Q: The target is a bacterial glyoxalase/bleomycin resistance protein/dioxygenase: MAHKAKPIPDGYHSVTPYLVVHDAARAIDFYQRAFGAKEVHRMAGPNGKIGHAELKIGDSMIMLADEMPQGGTRAPQSLGGSTAGVFLYVKDVDTVFSQAVAAGARADMPVADMFWGDRYGRLTDPFGHQWSVATHKEDVAPEEMQKRAADAMAKMGQQHTQGAQGAS

The starting design is a 75-residue minibinder: SDEEEEEEELKELVRKLNELMIESYDAFEKGDKERGKELMKELYYYTQQLKNYDASPLYKYAMEYLAYVKKKFLS

Predicted structure:
Amino acid sequence: MAHKAKPIPDGYHSVTPYLVVHDAARAIDFYQRAFGAKEVHRMAGPNGKIGHAELKIGDSMIMLADEMPQGGTRAPQSLGGSTAGVFLYVKDVDTVFSQAVAAGARADMPVADMFWGDRYGRLTDPFGHQWSVATHKEDVAPEEMQKRAADAMAKMGQQHTQGAQGAS
Amino acid sequence: SDEEEEEEELKELVRKLNELMIESYDAFEKGDKERGKELMKELYYYTQQLKNYDASPLYKYAMEYLAYVKKKFLS
């Protein structure tokens, strides 16, 4: 049955990341293994490349494609870096982060409990895109937040005198 | 269900579009312009069927692909 046009297609939200990569077939495989992505659609591009793909991660969509320099898109490998990151909230950041590293991502910041209530880590995928991955653990009230921030800064601003107190 | 049937119809349409995209590009690269042109007409026809679905990103991409191939091989 024909659909009336919807300003925001079902299954999408106002913002959808569109990632350009050097090898989209490998990237789809990586995102499936690392983030549990589900491939929704894949459409061919020139010369056996992927010109458009749609993956679902959790409740959100991402899109990706092989770079097409003649059409003005370049992958991080071709540019020498990326300026944007994707922030991904998941139920169990330890499992997801470990899966991503096992699949080939680089851990830029190991998973740790942050004083603001998230358990958080940061990585760069094999295609050069940056991902922050977190599980929200606790809603911290403003006064408690200030205390935690002060405590964290005091510990970081001081040397580890008298030997490390690192046990516990 | 009607939603499951519509989803499967869209997936089959996308599969057909992919076949035509690959075959038309291959025909042009091998120098078979007449077959390439025929496949492009078929690709355009099936691309219009995407309008029957909530699939505007797919329709946009398919139309861009058609324009790209036309410019590359027929201009």
């Amino acid at each position: 049955m024909a659909h009336k046009a919807k300003p925001i297609p079902d299954g999408y939200h106002s913002v959808t990341p569109y990632l350009v990569v050097h090898d989209a077939a490998r990237a789809i495989d990586f995102y499936q293994r690392a983030f549990g992505a589900k491939e929704v659609h894949r459409m061919a591009g020139p010369n056996g490349k992927i010109g458009h793909a749609e993956l679902k991660i959790g409740d959100s969509m991402i899109m990706l494609a092989d770079e097409m320099p003649q059409g003005g898109t370049r992958a991080p490998q071709s540019l020498g870096g990326s300026t944007a990151g994707v922030f991904l909230y998941v139920k169990d950041v330890d499992t997801v982060f470990s899966q991503a590293v096992a699949a080939g991502a680089r851990a830029d910041m190991p998973v740790a409990d942050m004083f603001w209530g998230d358990r958080y880590g940061r990585l760069t995928d094999p295609f050069g895109h940056q991902w922050s991955v977190a599980t929200h653990k606790e809603d911290v009230a403003p006064e408690e937040m200030q205390k935690r921030a002060a405590d964290a800064m005091a510990k970081m601003g001081q040397q580890h005198t008298q030997g490390a107190q690192g046990a516990s | 269900s009607d939603e499951e049937e519509e989803e499967e119809e869209l997936k089959e349409l996308v599969r057909k579009l992919n076949e035509l995209m690959i075959e038309s590009y291959d025909a042009f690269e091998k120098g078979d312009k007449e077959r390439g042109k025929e496949l492009m007409k078929e690709l355009y026809y099936y691309t219009q069927q995407l309008k029957n679905y909530d699939a505007s990103p797919l329709y946009k991409y398919a139309m861009e692909y058609l324009a790209y191939v036309k410019k590359k091989f027929l201009s």

How does it sit on the target?

A: All structures and outcomes here are computed, not measured, so real binding may differ. The binder's first and third helices lie against the target strand running through His41, Met43 and Pro46. Binder Leu17, Met21, Leu58 and Tyr61 gather around target Met43, while binder Asn18 and Tyr61 hydrogen-bond to the strand's backbone. In a binder loop, Asp54 reaches target His3, Pro9 and Asp10.

Q: What happens with the first candidate, M21I/Y68F?

A: Binder Met21 starts against target Met43, and binder Tyr68 against target Pro46 and Met68. The pair is predicted to be advantageous, and this becomes the current lead. Ile21 now meets target Ala44, Phe68 keeps the tyrosine's partners, and binder Tyr65 leaves target Gly45. A stiffer isoleucine or a less polar ring may suit these nonpolar surfaces, but neither swap is isolated.

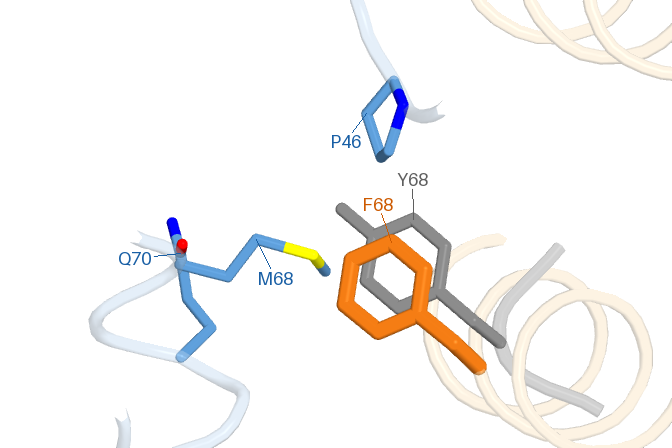
Y68F beside target Pro46, Met68 and Gln70, with the old side chain gray, the new one orange and target residues blue. Each close-up shows one of several predicted models, with close polar atoms joined by dashes; the text counts only contacts that most of the models share.

Q: From there, what about L17I/F68Y?

A: Binder Leu17 touches target Met43, and Phe68 touches target Pro46 and Met68. This candidate is predicted to be damaging. Those contacts survive and binder Val14 reaches target Met43, but binder Asn18 loses its hydrogen bond to the backbone of target Arg42. Branching closer to the helix at position 17 may disturb its neighbor.

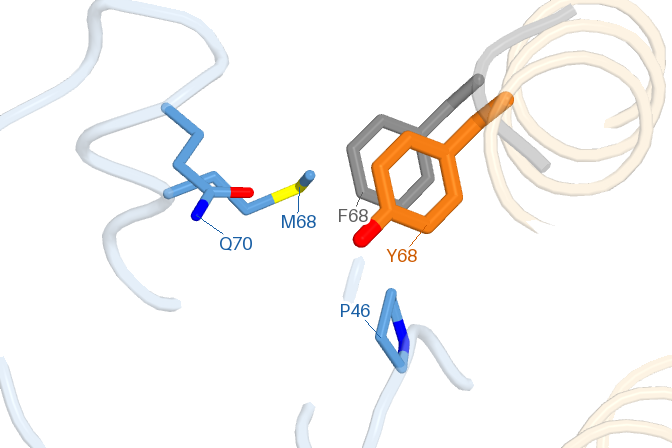
F68Y with target Pro46, Met68 and Gln70.

Q: And I21A/K33R/S56A?

A: Binder Ile21 rests on target Ala44, Ser56 grazes target Pro9, and Lys33 has no lasting contact. The swaps are predicted to be damaging. None of the new residues holds on to the target, and binder Leu17 leaves target Met43, although Val14 reaches it. Alanine is probably too short to fill the space at position 21.

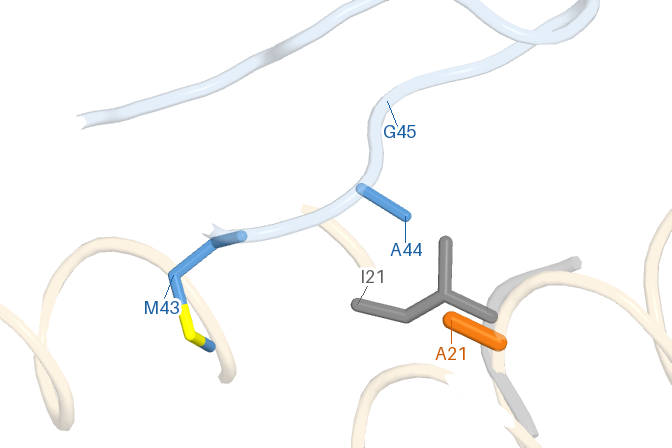
I21A beside target Met43, Ala44 and Gly45.

Q: How does E29Y/N52S/P57Y fare?

A: Binder Pro57 sits against target Tyr12 and Met63. Glu29 only brushes target Asn47, as Asn52 does target Met1 and His3. The set is predicted to be severely damaging. Tyr57 trades target Tyr12 for His52, Tyr29 finds no partner, and Ser52 stays marginal. Binder Asp54 also loses target His3 and its bond to the backbone of target Asp10, so the bulky ring at 57 may displace the loop.

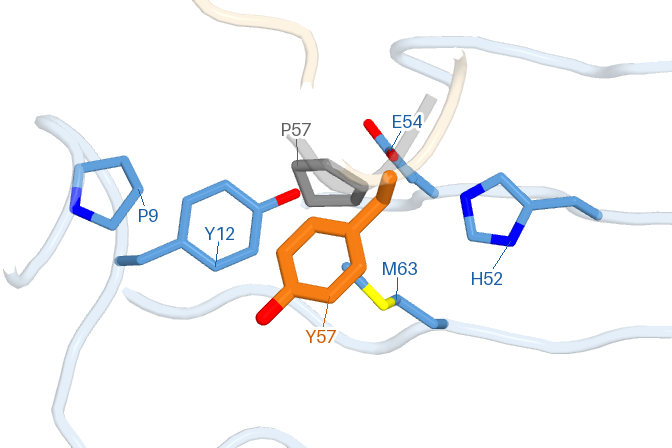
P57Y among target Tyr12, His52 and Met63.

Q: What does I21L/P57V do?

A: It replaces the binder residues on target Ala44 and on target Tyr12 and Met63, and the predicted effect is damaging. Leu21 keeps Ala44, but Val57 keeps only Met63, while binder Tyr65 gains target Gly45 and Pro46. Proline's compact ring may fit the start of the third helix better than valine does.

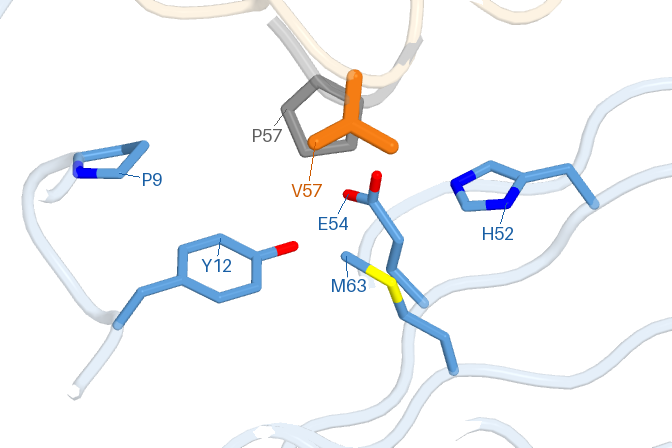
P57V near target Pro9, Tyr12 and Met63.

Q: What about L10Q/Y61W?

A: Binder Leu10 leans on target His41. Binder Tyr61 nestles among target Met43, Ala44, Gly51 and His52, bonding to the Ala44 backbone. Together the swaps are predicted to be damaging. Gln10 keeps His41, and Trp61 keeps the bond while spreading to target Gly45, Pro46 and Met68, but binder Pro57 loses target Tyr12. The larger ring may shift the helix, or glutamine may pack less well than leucine.

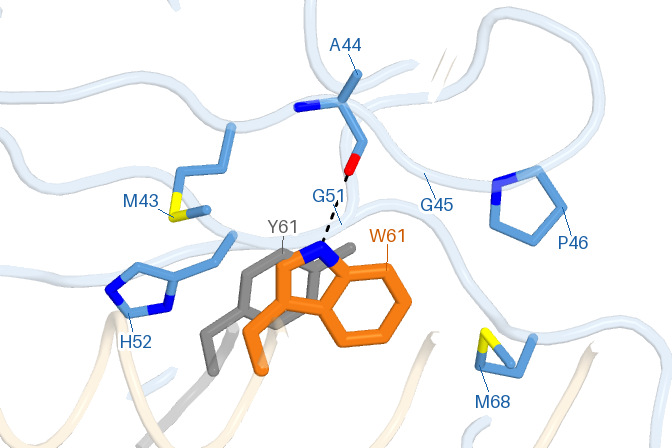
Y61W with target Met43, Ala44, Pro46 and His52.

Q: And I21Y/L58A/F68W?

A: Binder Leu58 spans target His41, Met43 and Glu54, with Ile21 on target Ala44 and Phe68 on target Pro46 and Met68. This combination is predicted to be damaging. Tyr21 adds Met43, but Ala58 retains only Met43 and Trp68 only Pro46. Binder Leu17, Ile22 and Tyr61 lose packing too, suggesting that bulk elsewhere cannot make up for a hollow at 58.

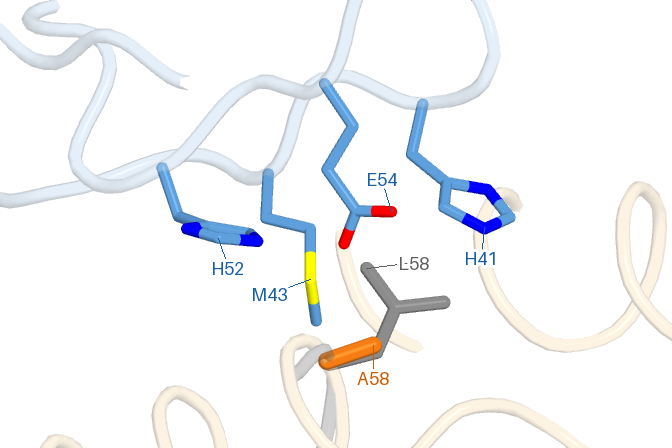
L58A facing target His41, Met43 and Glu54.

Q: How about Y25L/E29D?

A: Binder Tyr25 covers target Pro46 and Asn47, and Glu29 skims the latter. Shortening both is predicted to be highly damaging. Leu25 holds Pro46, but neither residue stays on Asn47, and binder Asp54 loses target His3. Aromatic rings often stack well on proline, which leucine may fail to reproduce.

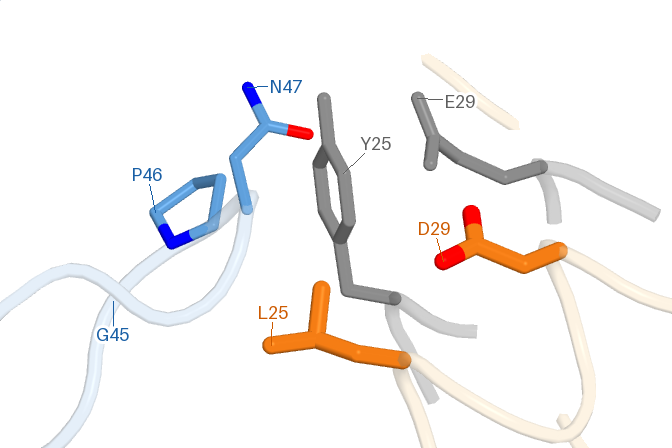
Y25L/E29D beside target Gly45, Pro46 and Asn47.

Q: What comes of L17M/P57Y/L58F?

A: Both binder leucines touch target Met43, Leu58 also meets target His41 and Glu54, and Pro57 lies on target Tyr12 and Met63. The result is predicted to be severely damaging. No reliable placement of the binder emerges, so new contacts cannot be described. Adjacent large rings might overcrowd this patch.

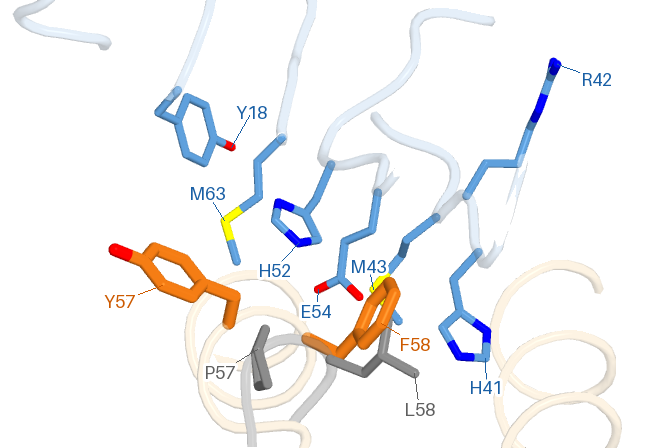
P57Y/L58F with target His41, Met43, His52 and Met63.

Q: And K30A/K51Q?

A: Binder Lys30 has no stable target partner, and Lys51 just grazes target His3. Replacing them is predicted to be damaging. Neither new residue engages the target, binder Asp54 draws away from target Asp10 and loses its backbone bond, and Pro57 loses target Tyr12. Removing positive charge may unsettle the loop, though the link is indirect.

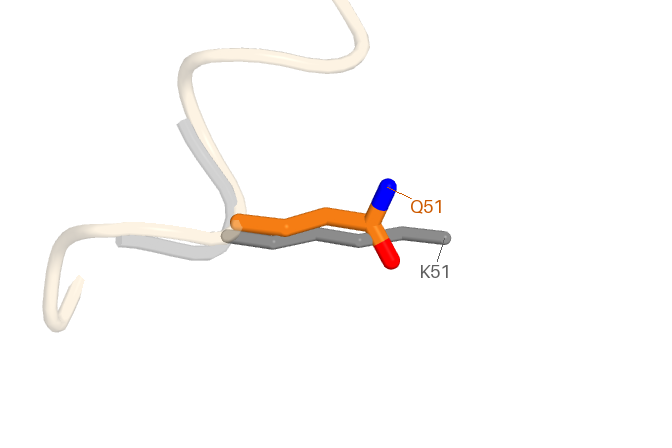
K51Q, with no target residue close enough to draw.

Q: What about N18L/Y61N?

A: Binder Asn18 bonds to the backbone of target Arg42 and Ala44 and touches Met43. Binder Tyr61 also bonds to Ala44, its ring lying by target Met43, Gly51 and His52. This candidate is predicted to be very damaging, and its position on the target is too uncertain to read. Leucine's side chain cannot hydrogen-bond and asparagine lacks tyrosine's reach, so both helices probably lose their hold on the strand.

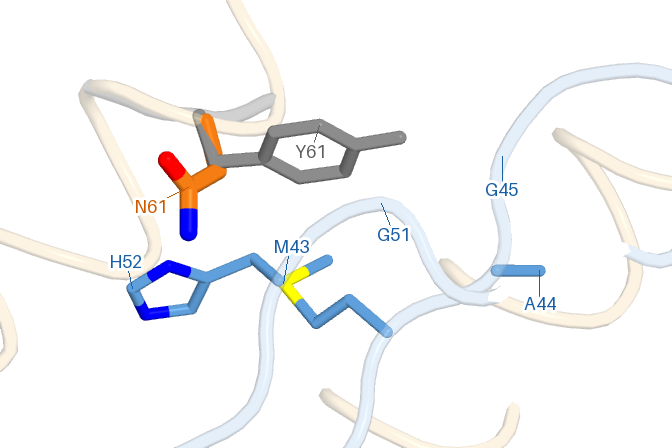
Y61N laid onto the earlier design's pose, near target Met43, Ala44 and His52.

Q: How does K33R/S56A/K60R do?

A: Binder Lys33 and Lys60 make no steady contact, and Ser56 brushes target Pro9. The trio is predicted to be advantageous, and joins I21 and F68's founding swaps in the current lead. Arg60 hydrogen-bonds to target His52, Ala56 still brushes Pro9, and Arg33 stays uninvolved. Arginine's reach offers a plausible explanation, though alanine may also steady the helix.

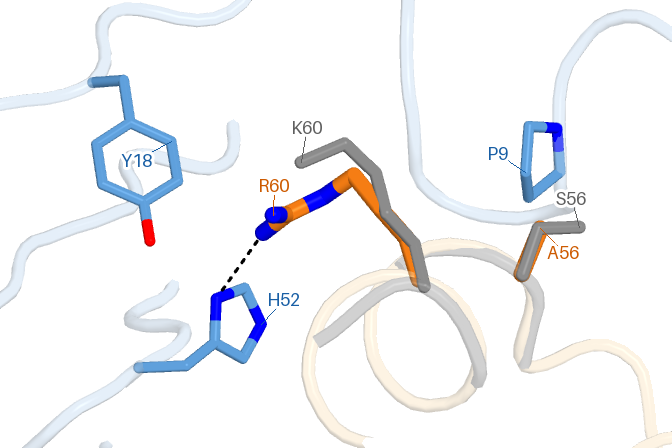
S56A/K60R near target Pro9, Tyr18 and His52.

Q: On that lead, what does E8R/I21K/V69I do?

A: Of these binder residues, only Ile21 steadily touches the target, at Ala44. The swaps are predicted to be strongly damaging. Arg8 and Ile69 find no partners. Lys21 bonds to the Ala44 backbone, while binder Tyr61 loses its bond and packing there and Ile22 slips off. Lysine seems to compete for a site that tyrosine already serves.

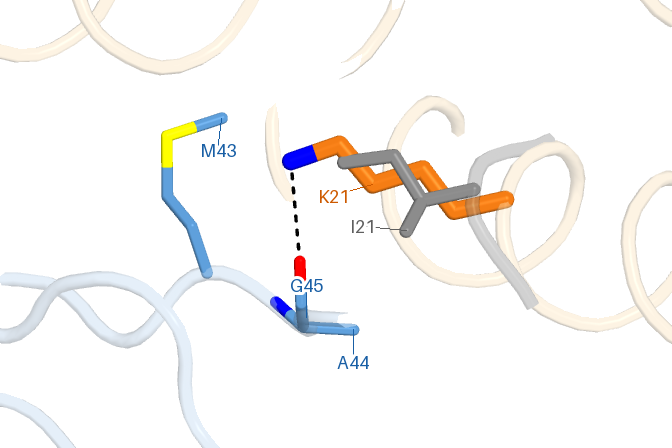
I21K beside target Met43, Ala44 and Gly45.

Q: And Y25N/L58Q/F68A?

A: Binder Tyr25 and Phe68 flank target Pro46, also touching target Asn47 and Met68 respectively, while Leu58 meets target His41, Met43 and Glu54. The predicted effect is severely damaging. Asn25 bonds to the backbone of target Gly45, and Gln58 to His41 and Glu54, but Gln58 leaves Met43 and Ala68 hardly reaches Pro46. Binder Asn18 also loses its bond to target Arg42. The new hydrogen bonds apparently cannot repay the lost nonpolar packing.

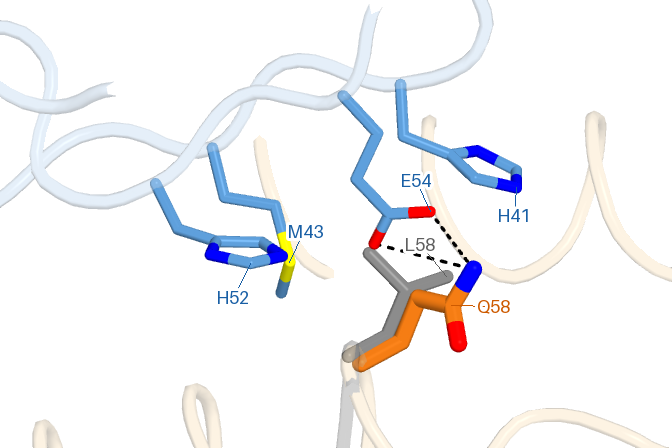
L58Q facing target His41, Met43 and Glu54.

Q: What about N52D/F68Y?

A: Binder Asn52 now bonds through its backbone to target His3, and Phe68 rests on target Pro46 and Met68. The pair is predicted to be tolerated, leaving the current lead unchanged. Asp52 only grazes His3, while Tyr68 adds target Gln70. A loss and a gain may cancel, or tyrosine may be harmless here, which would implicate L17I in the earlier L17I/F68Y result.

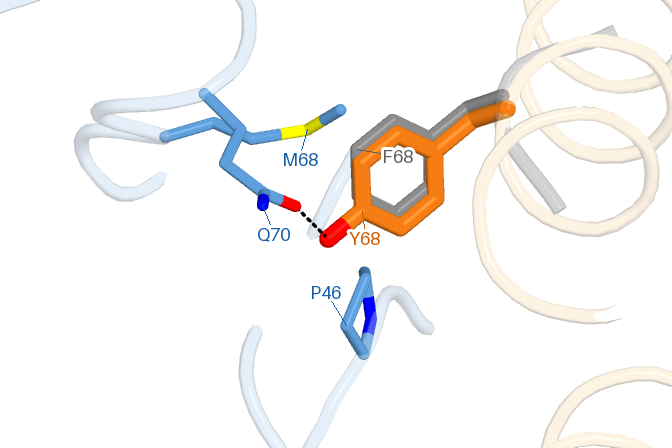
F68Y beside target Pro46, Met68 and Gln70.

Q: How does E7K/E12R/Q48E fare?

A: Binder Glu7, Glu12 and Gln48 have no lasting target contacts. The swaps are predicted to be neutral and are not kept. Their replacements have none either, which probably explains why charge matters little here.

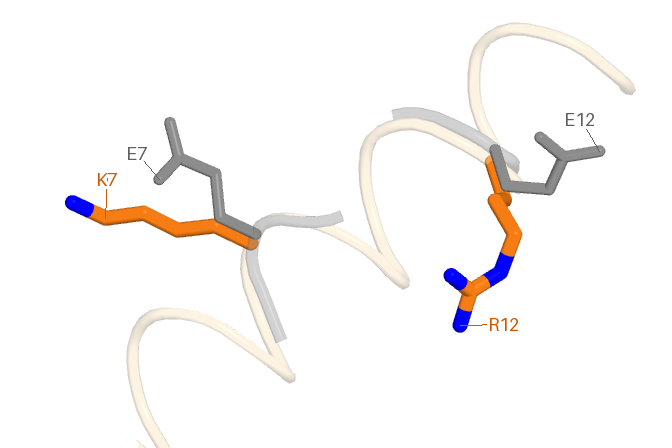
E7K/E12R, with no target residue near enough to draw.

Q: And K30A/Y65F?

A: Neither binder Lys30 nor Tyr65 consistently touches the target in the current lead. This candidate is predicted to be tolerated, and the lead stands. Phe65 reaches target Pro46, perhaps adding little where other rings already sit. Ala30 stays uninvolved, hinting that K51Q was the costly part of K30A/K51Q.

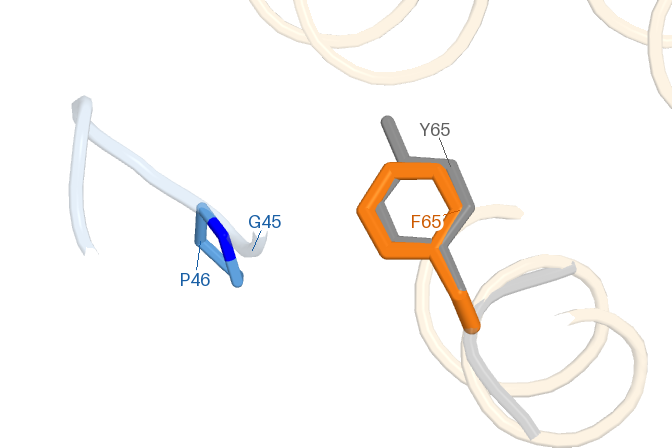
Y65F near target Gly45 and Pro46.

Q: What happens with I21M/M40F?

A: Binder Ile21 lies on target Ala44, while binder Met40 has no stable target contact. The pair is predicted to be damaging. Met21 returns to target Met43, binder Tyr65 regains target Gly45, and Phe40 stays off the interface. Isoleucine may fit better at 21, but phenylalanine could also disturb the binder's own packing.

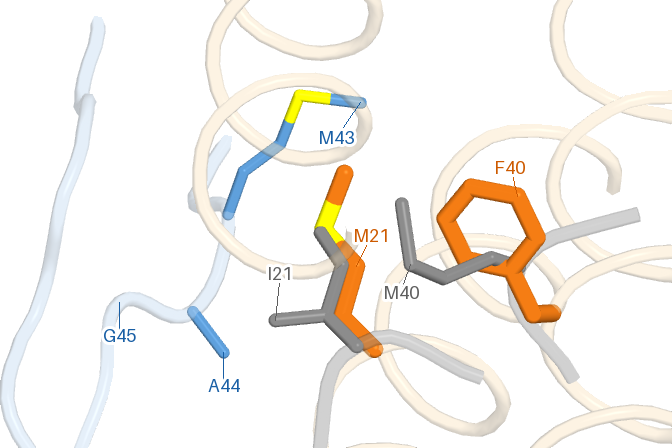
I21M/M40F with target Met43, Ala44 and Gly45.

Q: Which design comes out best overall?

A: The one carrying M21I/K33R/S56A/K60R/Y68F: SDEEEEEEELKELVRKLNELIIESYDAFEKGDRERGKELMKELYYYTQQLKNYDAAPLYRYAMEYLAFVKKKFLS

It is predicted to be far better than the start, with a confidently modelled interface in which binder Lys72 also hydrogen-bonds to target Gln70.

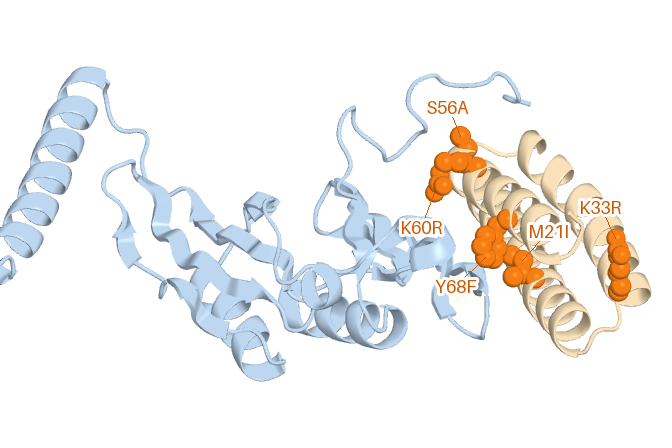
The whole final complex, with the target pale blue, the binder pale orange and side chains that differ from the start as orange spheres.

Q: What does this target want from a binder?

A: The predictions favor hydrogen bonds to the target backbone at Arg42 and Ala44, supplied by binder Asn18 and Tyr61, surrounded by closely fitted nonpolar side chains. That means leucines at binder positions 17 and 58 on target Met43, isoleucine at 21 on target Ala44, and compact Pro57 against target Tyr12 and Met63. They also favor aromatic rings at 25 and 68 around target Pro46, and probably arginine at 60 reaching target His52. Because the swaps come in groups, each single preference is an inference.

Some charge changes away from the interface appear harmless. The predictions weigh against bulky rings at 57, small or polar replacements at 25, 58 and 68, lysine at 21, and changes that loosen the binder's Asp54 loop. They favor adding a hydrogen bond only where the existing packing and backbone bonds survive.